# Shaping a nanobody against an SGNH/GDSL hydrolase

The surface covered by this nanobody was made mostly of loops. On the target, an SGNH/GDSL hydrolase family protein from a Chloroflexota bacterium, these loops presented a patch of proline and aromatic rings, bordered by charged side chains and exposed backbone. All structures and binding outcomes described here were computed, and none was measured in an experiment.

Target sequence: MDKYDMQNLGMNSNYGSTTTEMLTYSPAIDALYAASRKNIIVVLEGLNDWGSGVSSDKAYQNLADYCKARKDKGYKVVIVTLIGVAGEQPFPVAEFEKHQQFVNTAIRKNWQNYADALADVATDPNIGTNRAELTEYYQSDGRHLSPKGAEIIAQIVKNAVIKL

Starting nanobody: QVQLAESGGGLVQAGGSLRLSCAASGRTSGIDAMGWFRQAPGKERDFVAGIFVGYGVTYYADSVKGRFTITRDNYKNTLYLQMDSLKPEDTAVYYCKGYVYRGDDDLYEIVWGQGTLVTVSS

In silico complex, binder last:
């Protein structure tokens, strides 16, 4: 059986995937469903909502609704928690931390209602916490992961996926 | 390449106002966020205000909220900081910072201006 991995995304400068935009992709994702295969979707969204004016509550509700709809379609759903940021940001990091904590707390509490596995990447000390200084796990903007940071997410997600 | 150039700094009495400008030039279409930072003598550089270019969402440090206003002119690619009710503790070199997405290789760059000095006398 083939796997399908449908998630990408960190903070994308091109007004990229917010949770609102993620919802618009639902028909295309559901068109990829193949009843003869094991259909798995990995959902990593909600970071770009911070810079786009979407509230933390709405970002979380969009995540939950998206995951539930894919699960109802027959997908196995892996929900991923939100990573932290590193270095100087164009916003007070303490306010971003409230967004991150709101969404991650809600995911950790409720994921079983709309997903089949949790990839709790926010527990990793290198990418899950907010850092005052830039680290090797981030690109120079301190929001998007370097290849080394992306390897951490990939391993945690892989560990969640193999349990399905 | 993106270059940033600040202007508008100077000496002002406490309670006064200044407007800083940061002109962006070069390949500016990739700028997704800009911010103002400041560094007082002997202190670390601190966040002042930021803006996300696409949706215009703005953020402020608590110490300047209500006194400073960040805006951006999309046509001129110029970032502004209106500073009202200035205090001696606002004395610092103010830096403009740009966050630039390069769509070709999906990488992000940081650009800093040279800084402009603001001195607020009692």
């Amino acid at each position: 059986m083939d796997k399908y991995d449908m998630q990408n995304l960190g903070m994308n400068s091109n007004y990229g995937s917010t949770t609102t935009e993620m919802l618009t992709y639902s028909p295309a994702i559901d068109a990829l469903y193949a009843a003869s295969r094991k259909n798995i979707i990995v959902v990593l969204e909600g970071l770009n909502d911070w810079g786009s004016g979407v509230s933390s509550d709405k970002a979380y509700q969009n995540l939950a609704d998206y995951c539930k709809a894919r699960k109802d379609k027959g997908y196995k759903v892996v929900i991923v928690t939100l990573i932290g940021v590193a270095g100087e940001q164009p916003f007070p990091v303490a306010e971003f931390e409230k967004h991150q904590q709101f969404v991650n707390t809600a995911i950790r509490k409720n994921w079983q209602n709309y997903a089949d596995a949790l990839a709790d990447v926010a527990t990793d000390p290198n990418i899950g916490t907010n850092r005052a200084e830039l680290t090797e796990y981030y690109q120079s903007d301190g929001r998007h992961l370097s290849p080394k940071g992306a390897e951490i997410i990939a391993q945690i997600v892989k560990n969640a996926v193999i349990k399905l | 390449q993106v270059q940033l150039a600040e202007s508008g700094g100077g000496l002002v009495q406490a309670g006064g106002s200044l407007r800083l400008s940061c002109a962006a030039s070069g390949r500016t279409s990739g700028i997704d966020a800009m911010g103002w930072f400041r560094q007082a003598p002997g202190k670390e550089r601190d966040f002042v205000a930021g803006i996300f270019v696409g949706y215009g969402v703005t953020y402020y440090a608590d110490s300047v909220k209500g006194r400073f206003t960040i805006t951006r002119d999309n046509y001129k690619n110029t970032l502004y900081l209106q500073m009202d009710s200035l205090k001696p503790e606002d004395t610092a070199v103010y830096y403009c910072k740009g966050y630039v997405y390069r769509g070709d290789d999906d990488l992000y760059e940081i650009v800093w201006g040279q800084g402009t000095l603001v001195t607020v006398s009692s």

Residues were numbered sequentially along each chain, without an antibody numbering scheme. In the starting model, the nanobody's second binding loop, CDR2, and its framework residue F47 covered target W50 to S52 and P90 to P92. CDR1 met target R143, while CDR3 reached from target E88 to the loop running from Q139 to H144. Each design was made from the best design so far and compared with it.

## Design 1: S29D and G54T

The first design put an aspartate in CDR1 and a threonine in CDR2. Neither S29 nor G54 had made steady contact with the target. The pair was predicted to be helpful, and both substitutions were carried forward.

The new residues made no steady contact either, and binder Y101 lost its packing against target N14. The contacts did not explain the gain, and neither substitution could be credited alone.

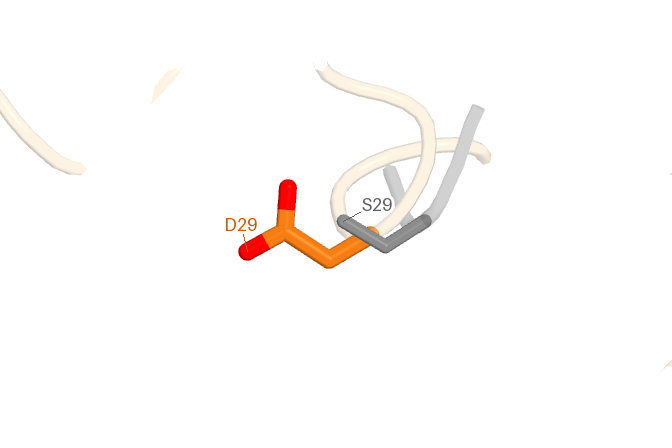
S29D, with the old side chain gray and the new one orange; target residues, blue in close-ups, were too distant to be drawn here. The close-ups each come from a single predicted structure, whose polar contacts are dashed; the text follows the consensus of the predictions, so the two can differ.

## Design 2: Y108M

Methionine replaced a CDR3 tyrosine that lay against target Y15, Q139, D141 and H144. The tyrosine also hydrogen-bonded to H144 and, through its backbone, to target Q139 and S140. This substitution was predicted to be very harmful.

The nanobody could no longer be placed reliably on the target. A flexible methionine probably could not replace the broad, flat surface of the ring.

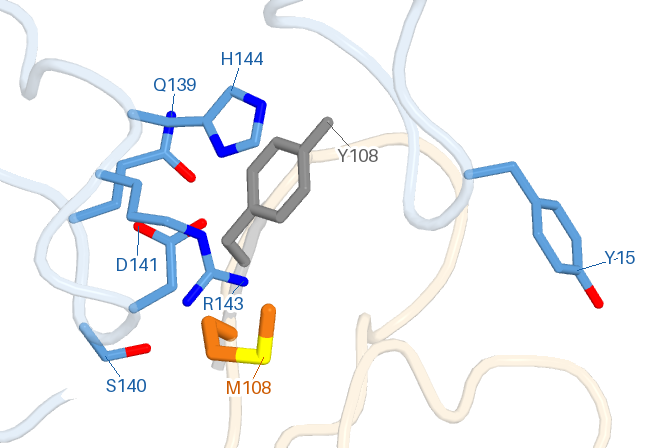
Y108M among target Y15, Q139, S140, D141, R143 and H144.

## Design 3: Y101W

Y101 in CDR3, which rested on target Y15, was enlarged to tryptophan. The change was predicted to be strongly harmful, so tyrosine stayed.

W101 packed against target H144, while binder Y108 lost its hydrogen bond to that histidine and its packing on target Q139. The larger ring may have competed with Y108 for the same space.

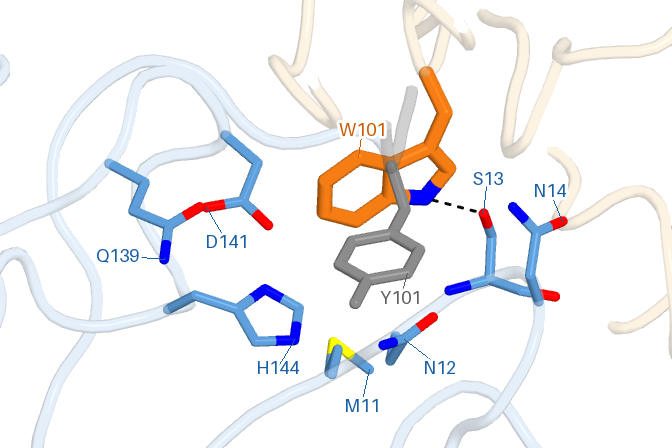
Y101W with target M11 to N14, Q139, D141 and H144.

## Design 4: E109M

The CDR3 glutamate E109, which only grazed target S140, became an uncharged methionine. The change was predicted to be harmful and was dropped.

M109 had no steady target contact, and the nanobody shifted. Binder A33 gained packing on target F91, while binder F52 packed against target W50 and binder Y59 hydrogen-bonded to it. However, the salt bridges from binder D32 to target R143 and from binder R45 to target E88 disappeared, as did the packing of binder F37 on E88. Those losses apparently outweighed the gains.

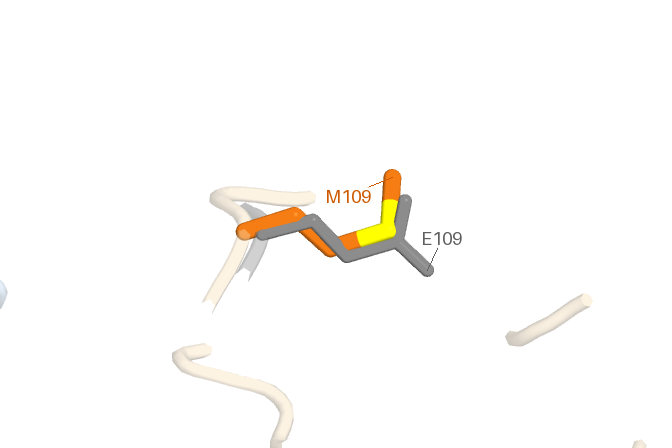
E109M, with the old binder laid onto the new pose and no target residue near enough to draw.

## Design 5: G50N and F52H

Two CDR2 residues changed together. G50 had lightly touched target P90, and F52 had packed against target G51, P90 and F91. Together the substitutions were predicted to be very harmful.

No dependable binding arrangement emerged. Histidine may have been too polar for this patch, or asparagine too large for a glycine's place, but the design did not separate these possibilities.

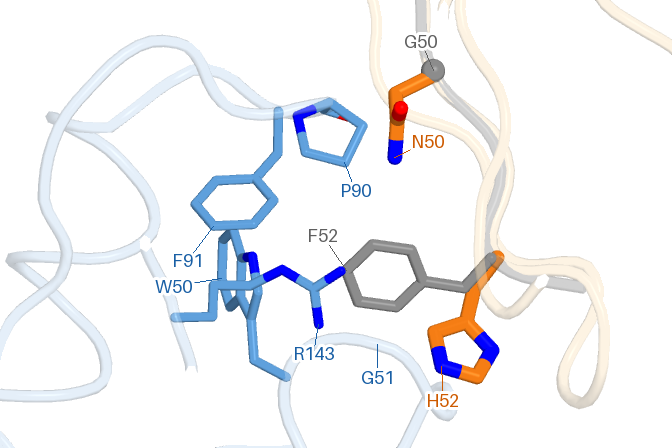
G50N and F52H laid onto the earlier design's pose, with target W50, G51, P90, F91 and R143.

## Design 6: E109D

Aspartate kept the charge of E109 but shortened the side chain, at a position that just brushed target S140. The substitution was predicted to be severely harmful.

The nanobody's placement became uncertain, a result that so slight a contact did not explain. Negative charge alone was evidently not enough at this position.

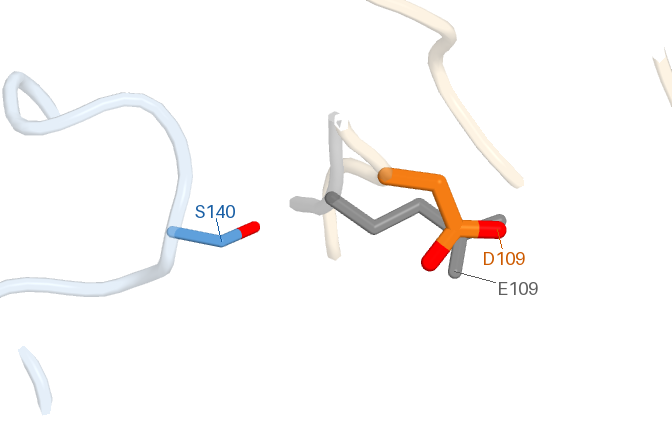
E109D beside target S140.

## Design 7: A33S

Serine added a hydroxyl to A33 in CDR1, which had made only glancing contact with target P90 and R143. Predicted to be helpful, it joined D29 and T54 in the best design so far.

S33 formed a hydrogen bond to R143. Arginine offers several hydrogen-bond donors, and serine probably supplied an acceptor while adding little bulk.

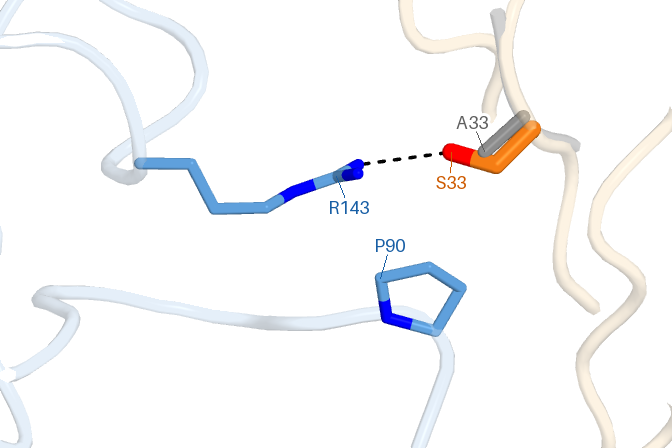
A33S beside target P90 and R143.

## Design 8: T54R

T54 in CDR2, in marginal contact with target N14, was exchanged for a long, positively charged arginine. The exchange was predicted to be harmless but no improvement, and threonine was retained.

R54 formed a salt bridge with target E21 and a hydrogen bond to the backbone of target G16. The cost of ordering a flexible side chain and stripping away its water may have offset these bonds.

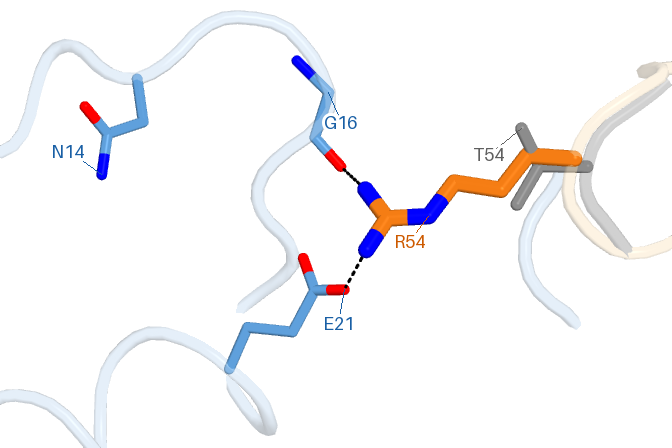
T54R with target N14, G16 and E21.

## Design 9: I110Y

A tyrosine took the place of I110, a CDR3 residue that leaned on target D141. This was predicted to be highly harmful.

The complex had no well-defined arrangement. One plausible reading was that the space beside the target's D141 loop could not hold a large ring.

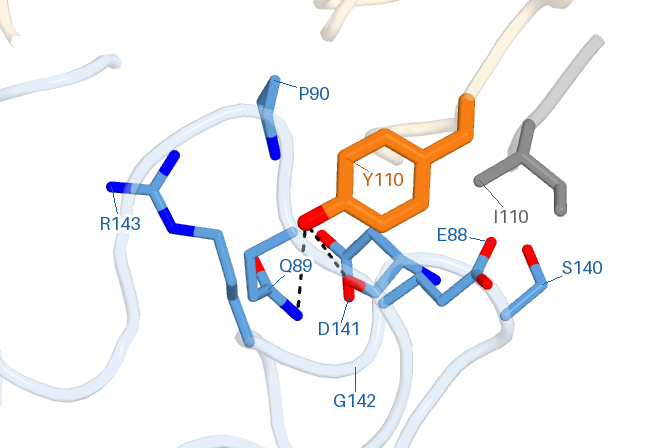
I110Y with target E88 to P90 and S140 to R143.

## Design 10: K97Q and L107Y

Both substitutions lay in CDR3. K97 had hydrogen-bonded to the backbone of target E88, whereas L107 had scarcely reached target Q139. The combination was predicted to be very harmful.

The nanobody found no reliable position. The shorter, neutral glutamine might have lost the backbone bond, or the tyrosine might have disturbed the loop, but neither was tested alone.

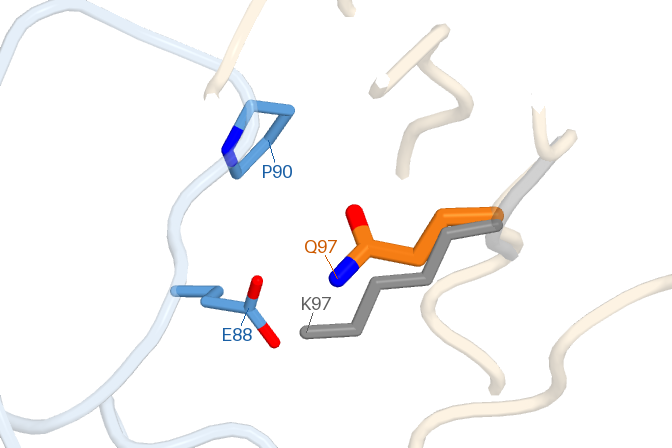
K97Q laid onto the earlier design's pose, with target E88 and P90.

## Design 11: F52Q

Glutamine replaced the CDR2 phenylalanine, which at this stage sat against target G51, F91 and R143. The prediction marked the change as strongly harmful.

No trustworthy pose remained. This single substitution pointed to F52 itself, whose flat, nonpolar ring probably suited the target's glycine backbone and aromatic surface better than a polar amide did.

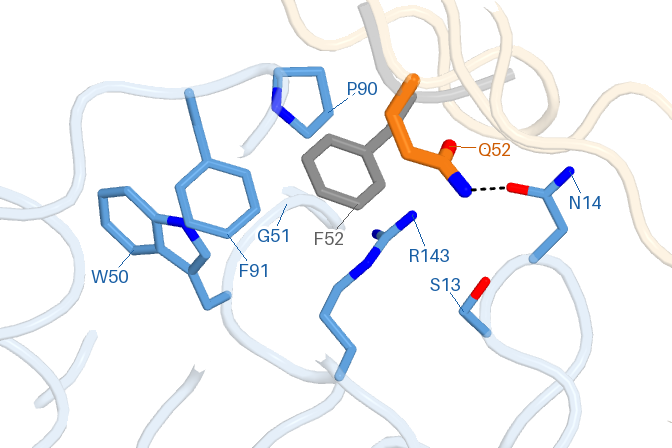
F52Q near target W50, G51, P90, F91 and R143.

## Design 12: Y108E

Y108 became glutamate. The tyrosine had packed against target Q139, D141 and H144, with backbone hydrogen bonds to target Q139 and S140. The effect was predicted to be very harmful.

The binding geometry was left unresolved. Loss of the ring was a likely cause, as with methionine, and a negative charge near target D141 may have added repulsion.

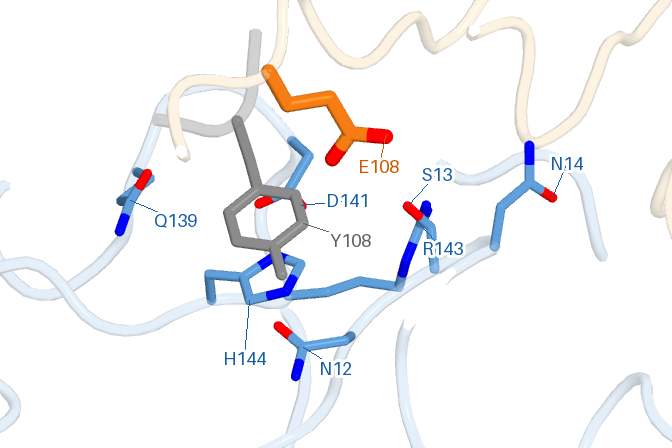
Y108E with target N12 to N14, Q139, D141, R143 and H144.

## Design 13: S33N and Y59V

This design enlarged S33 in CDR1 and shrank Y59 in CDR2. The serine had hydrogen-bonded to target R143. The tyrosine had covered target W50, G51, F91 and P92 and bonded to the G51 backbone. The two changes were predicted to be severely harmful.

The nanobody could not be positioned with confidence. Valine lacks tyrosine's reach and hydroxyl, which made it a reasonable suspect, but asparagine could also have fitted poorly beside R143.

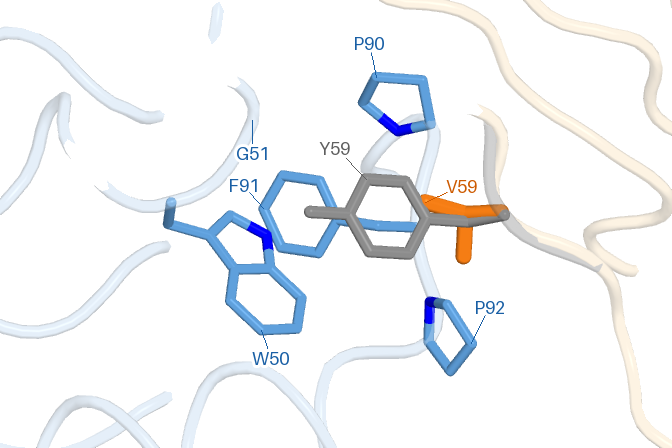
Y59V laid onto the earlier design's pose, with target W50, G51, P90, F91 and P92.

## Design 14: I110A

I110, still resting against target D141, was trimmed to alanine. This substitution was predicted to be helpful and was carried forward with D29, S33 and T54.

The backbone of A110 hydrogen-bonded to target S140, while binder Y108 gave up its own backbone bond to that residue. A smaller side chain may have let CDR3 settle more comfortably against the target loop, a reading that also fitted the result for bulky tyrosine here.

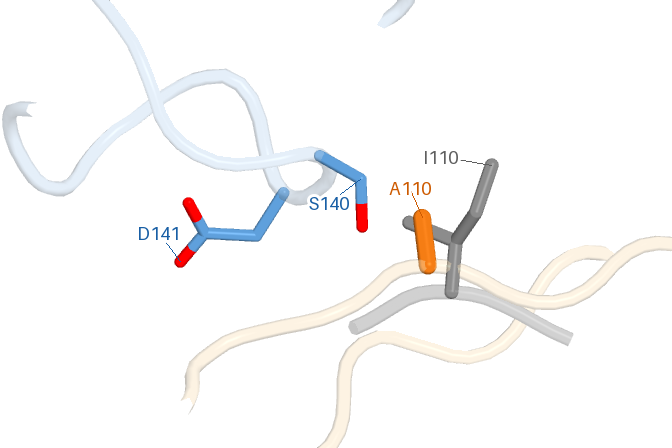
I110A beside target S140 and D141.

## Design 15: Y99F

Phenylalanine removed the hydroxyl of Y99 in CDR3. That tyrosine had hydrogen-bonded to the backbone of target E88 and packed against target Q89, P90, D141 and R143. The change was predicted to be harmless, with no clear gain, so tyrosine stayed.

F99 lost the hydrogen bond but kept the same packing partners. The hydroxyl therefore seemed to contribute little overall.

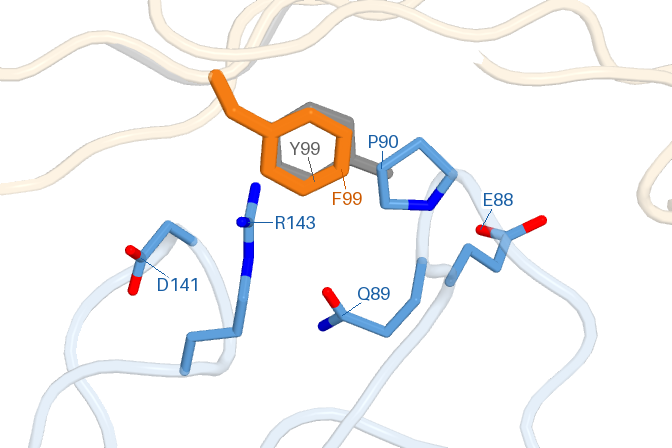
Y99F among target E88, Q89, P90, D141 and R143.

## Design 16: F52E

Glutamate was placed at position 52, where phenylalanine contacted target G51, P90, F91 and R143. It was predicted to be harmful.

E52 kept only a faint contact with G51, so lost ring packing was again the likely cause. It formed no salt bridge with R143, and the contacts did not explain why the setback was smaller than with glutamine.

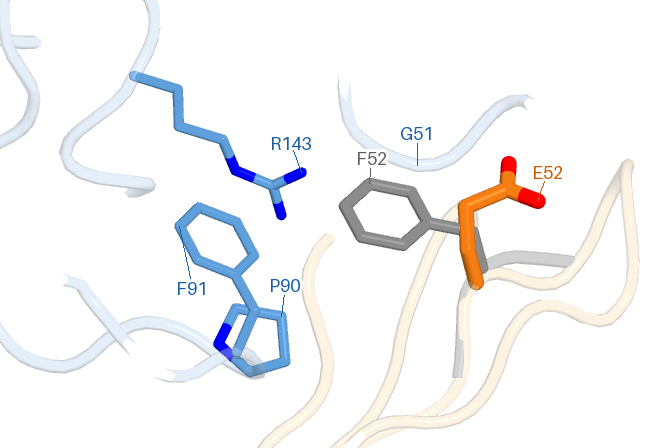
F52E with target G51, P90, F91 and R143.

## Design 17: Y108R

Arginine replaced Y108, which lay against target Y15, Q139, D141 and H144 and bonded through its backbone to Q139. The predicted effect was strongly harmful.

R108 retained packing only on D141 and H144. Farther away, binder Y59 lost both its packing and its hydrogen bond with target G51. A positive charge near D141 apparently could not make up for the missing aromatic ring.

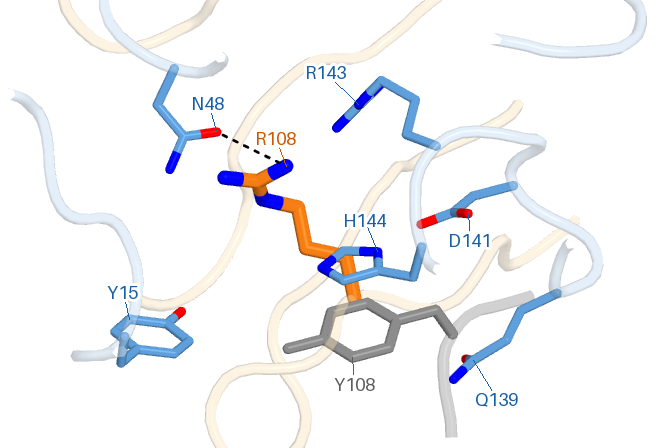
Y108R with target Y15, N48, Q139, D141, R143 and H144.

## Design 18: F52D and Y108L

Aspartate and leucine replaced two aromatic residues. F52 had covered target G51, P90, F91 and R143, and Y108 had contacted target Y15, Q139, D141 and H144. The pair was predicted to be very harmful and was not kept.

No convincing complex was obtained. This agreed with the earlier losses at both positions, although the share of each substitution could not be determined.

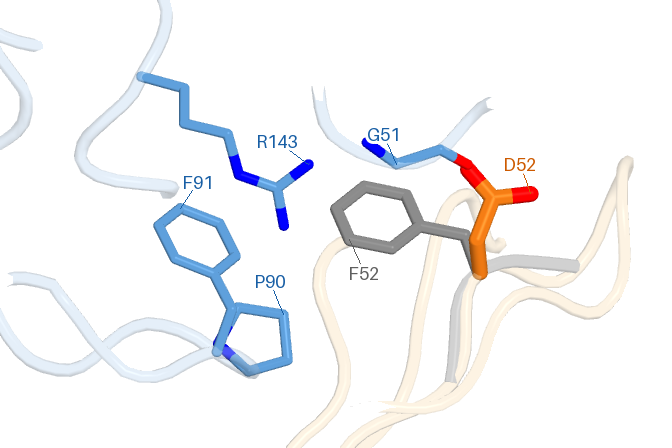
F52D laid onto the earlier design's pose, with target G51, P90, F91 and R143.

## What the predictions favored

Design 14 was the best overall. It carried S29D, A33S, G54T and I110A, was predicted to be far better than the starting nanobody, and had a confidently modelled interface.

Final nanobody: QVQLAESGGGLVQAGGSLRLSCAASGRTDGIDSMGWFRQAPGKERDFVAGIFVTYGVTYYADSVKGRFTITRDNYKNTLYLQMDSLKPEDTAVYYCKGYVYRGDDDLYEAVWGQGTLVTVSS

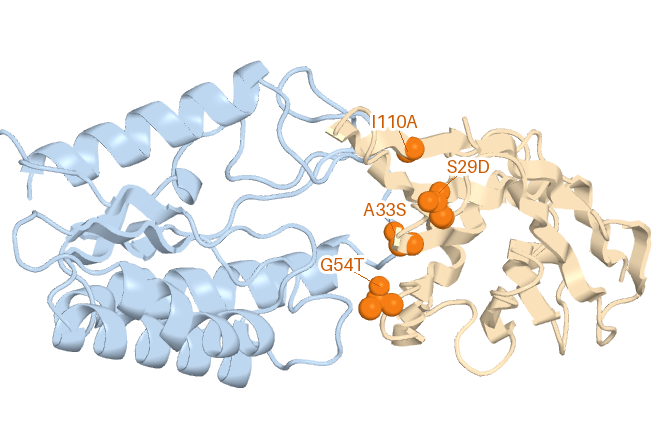
The whole final complex, with the target pale blue, the binder pale orange and the side chains that differ from the start as orange spheres.

The predictions favored aromatic side chains on the target's loops. The clearest cases were binder F52, against target G51, P90, F91 and R143, and binder Y108, against target Y15 and the Q139 to H144 loop. Every design that replaced either fared worse. Binder position 99 accepted tyrosine or phenylalanine. Binder Y59 and K97 bonded to the target backbone and appeared worth keeping, though each was changed only as part of a pair.

Small residues were favored at two binder positions: serine at 33, bonding to target R143, and alanine at 110, whose backbone reached target S140. Binder D29 and T54 helped as a pair for no evident structural reason. The remaining contacts were never tested by substitution. Binder D32 and R45 formed salt bridges with target R143 and E88, respectively, framework F37, F47 and W112 lined the target's E88 to P92 loop, and binder Y55 and V57 covered target S52, with Y55 also bonding to target E21.

The predictions argued against giving up the rings at binder positions 52 and 108, placing tryptophan at 101 or tyrosine at 110, and replacing E109, even with aspartate. An added salt bridge from position 54 brought no predicted benefit.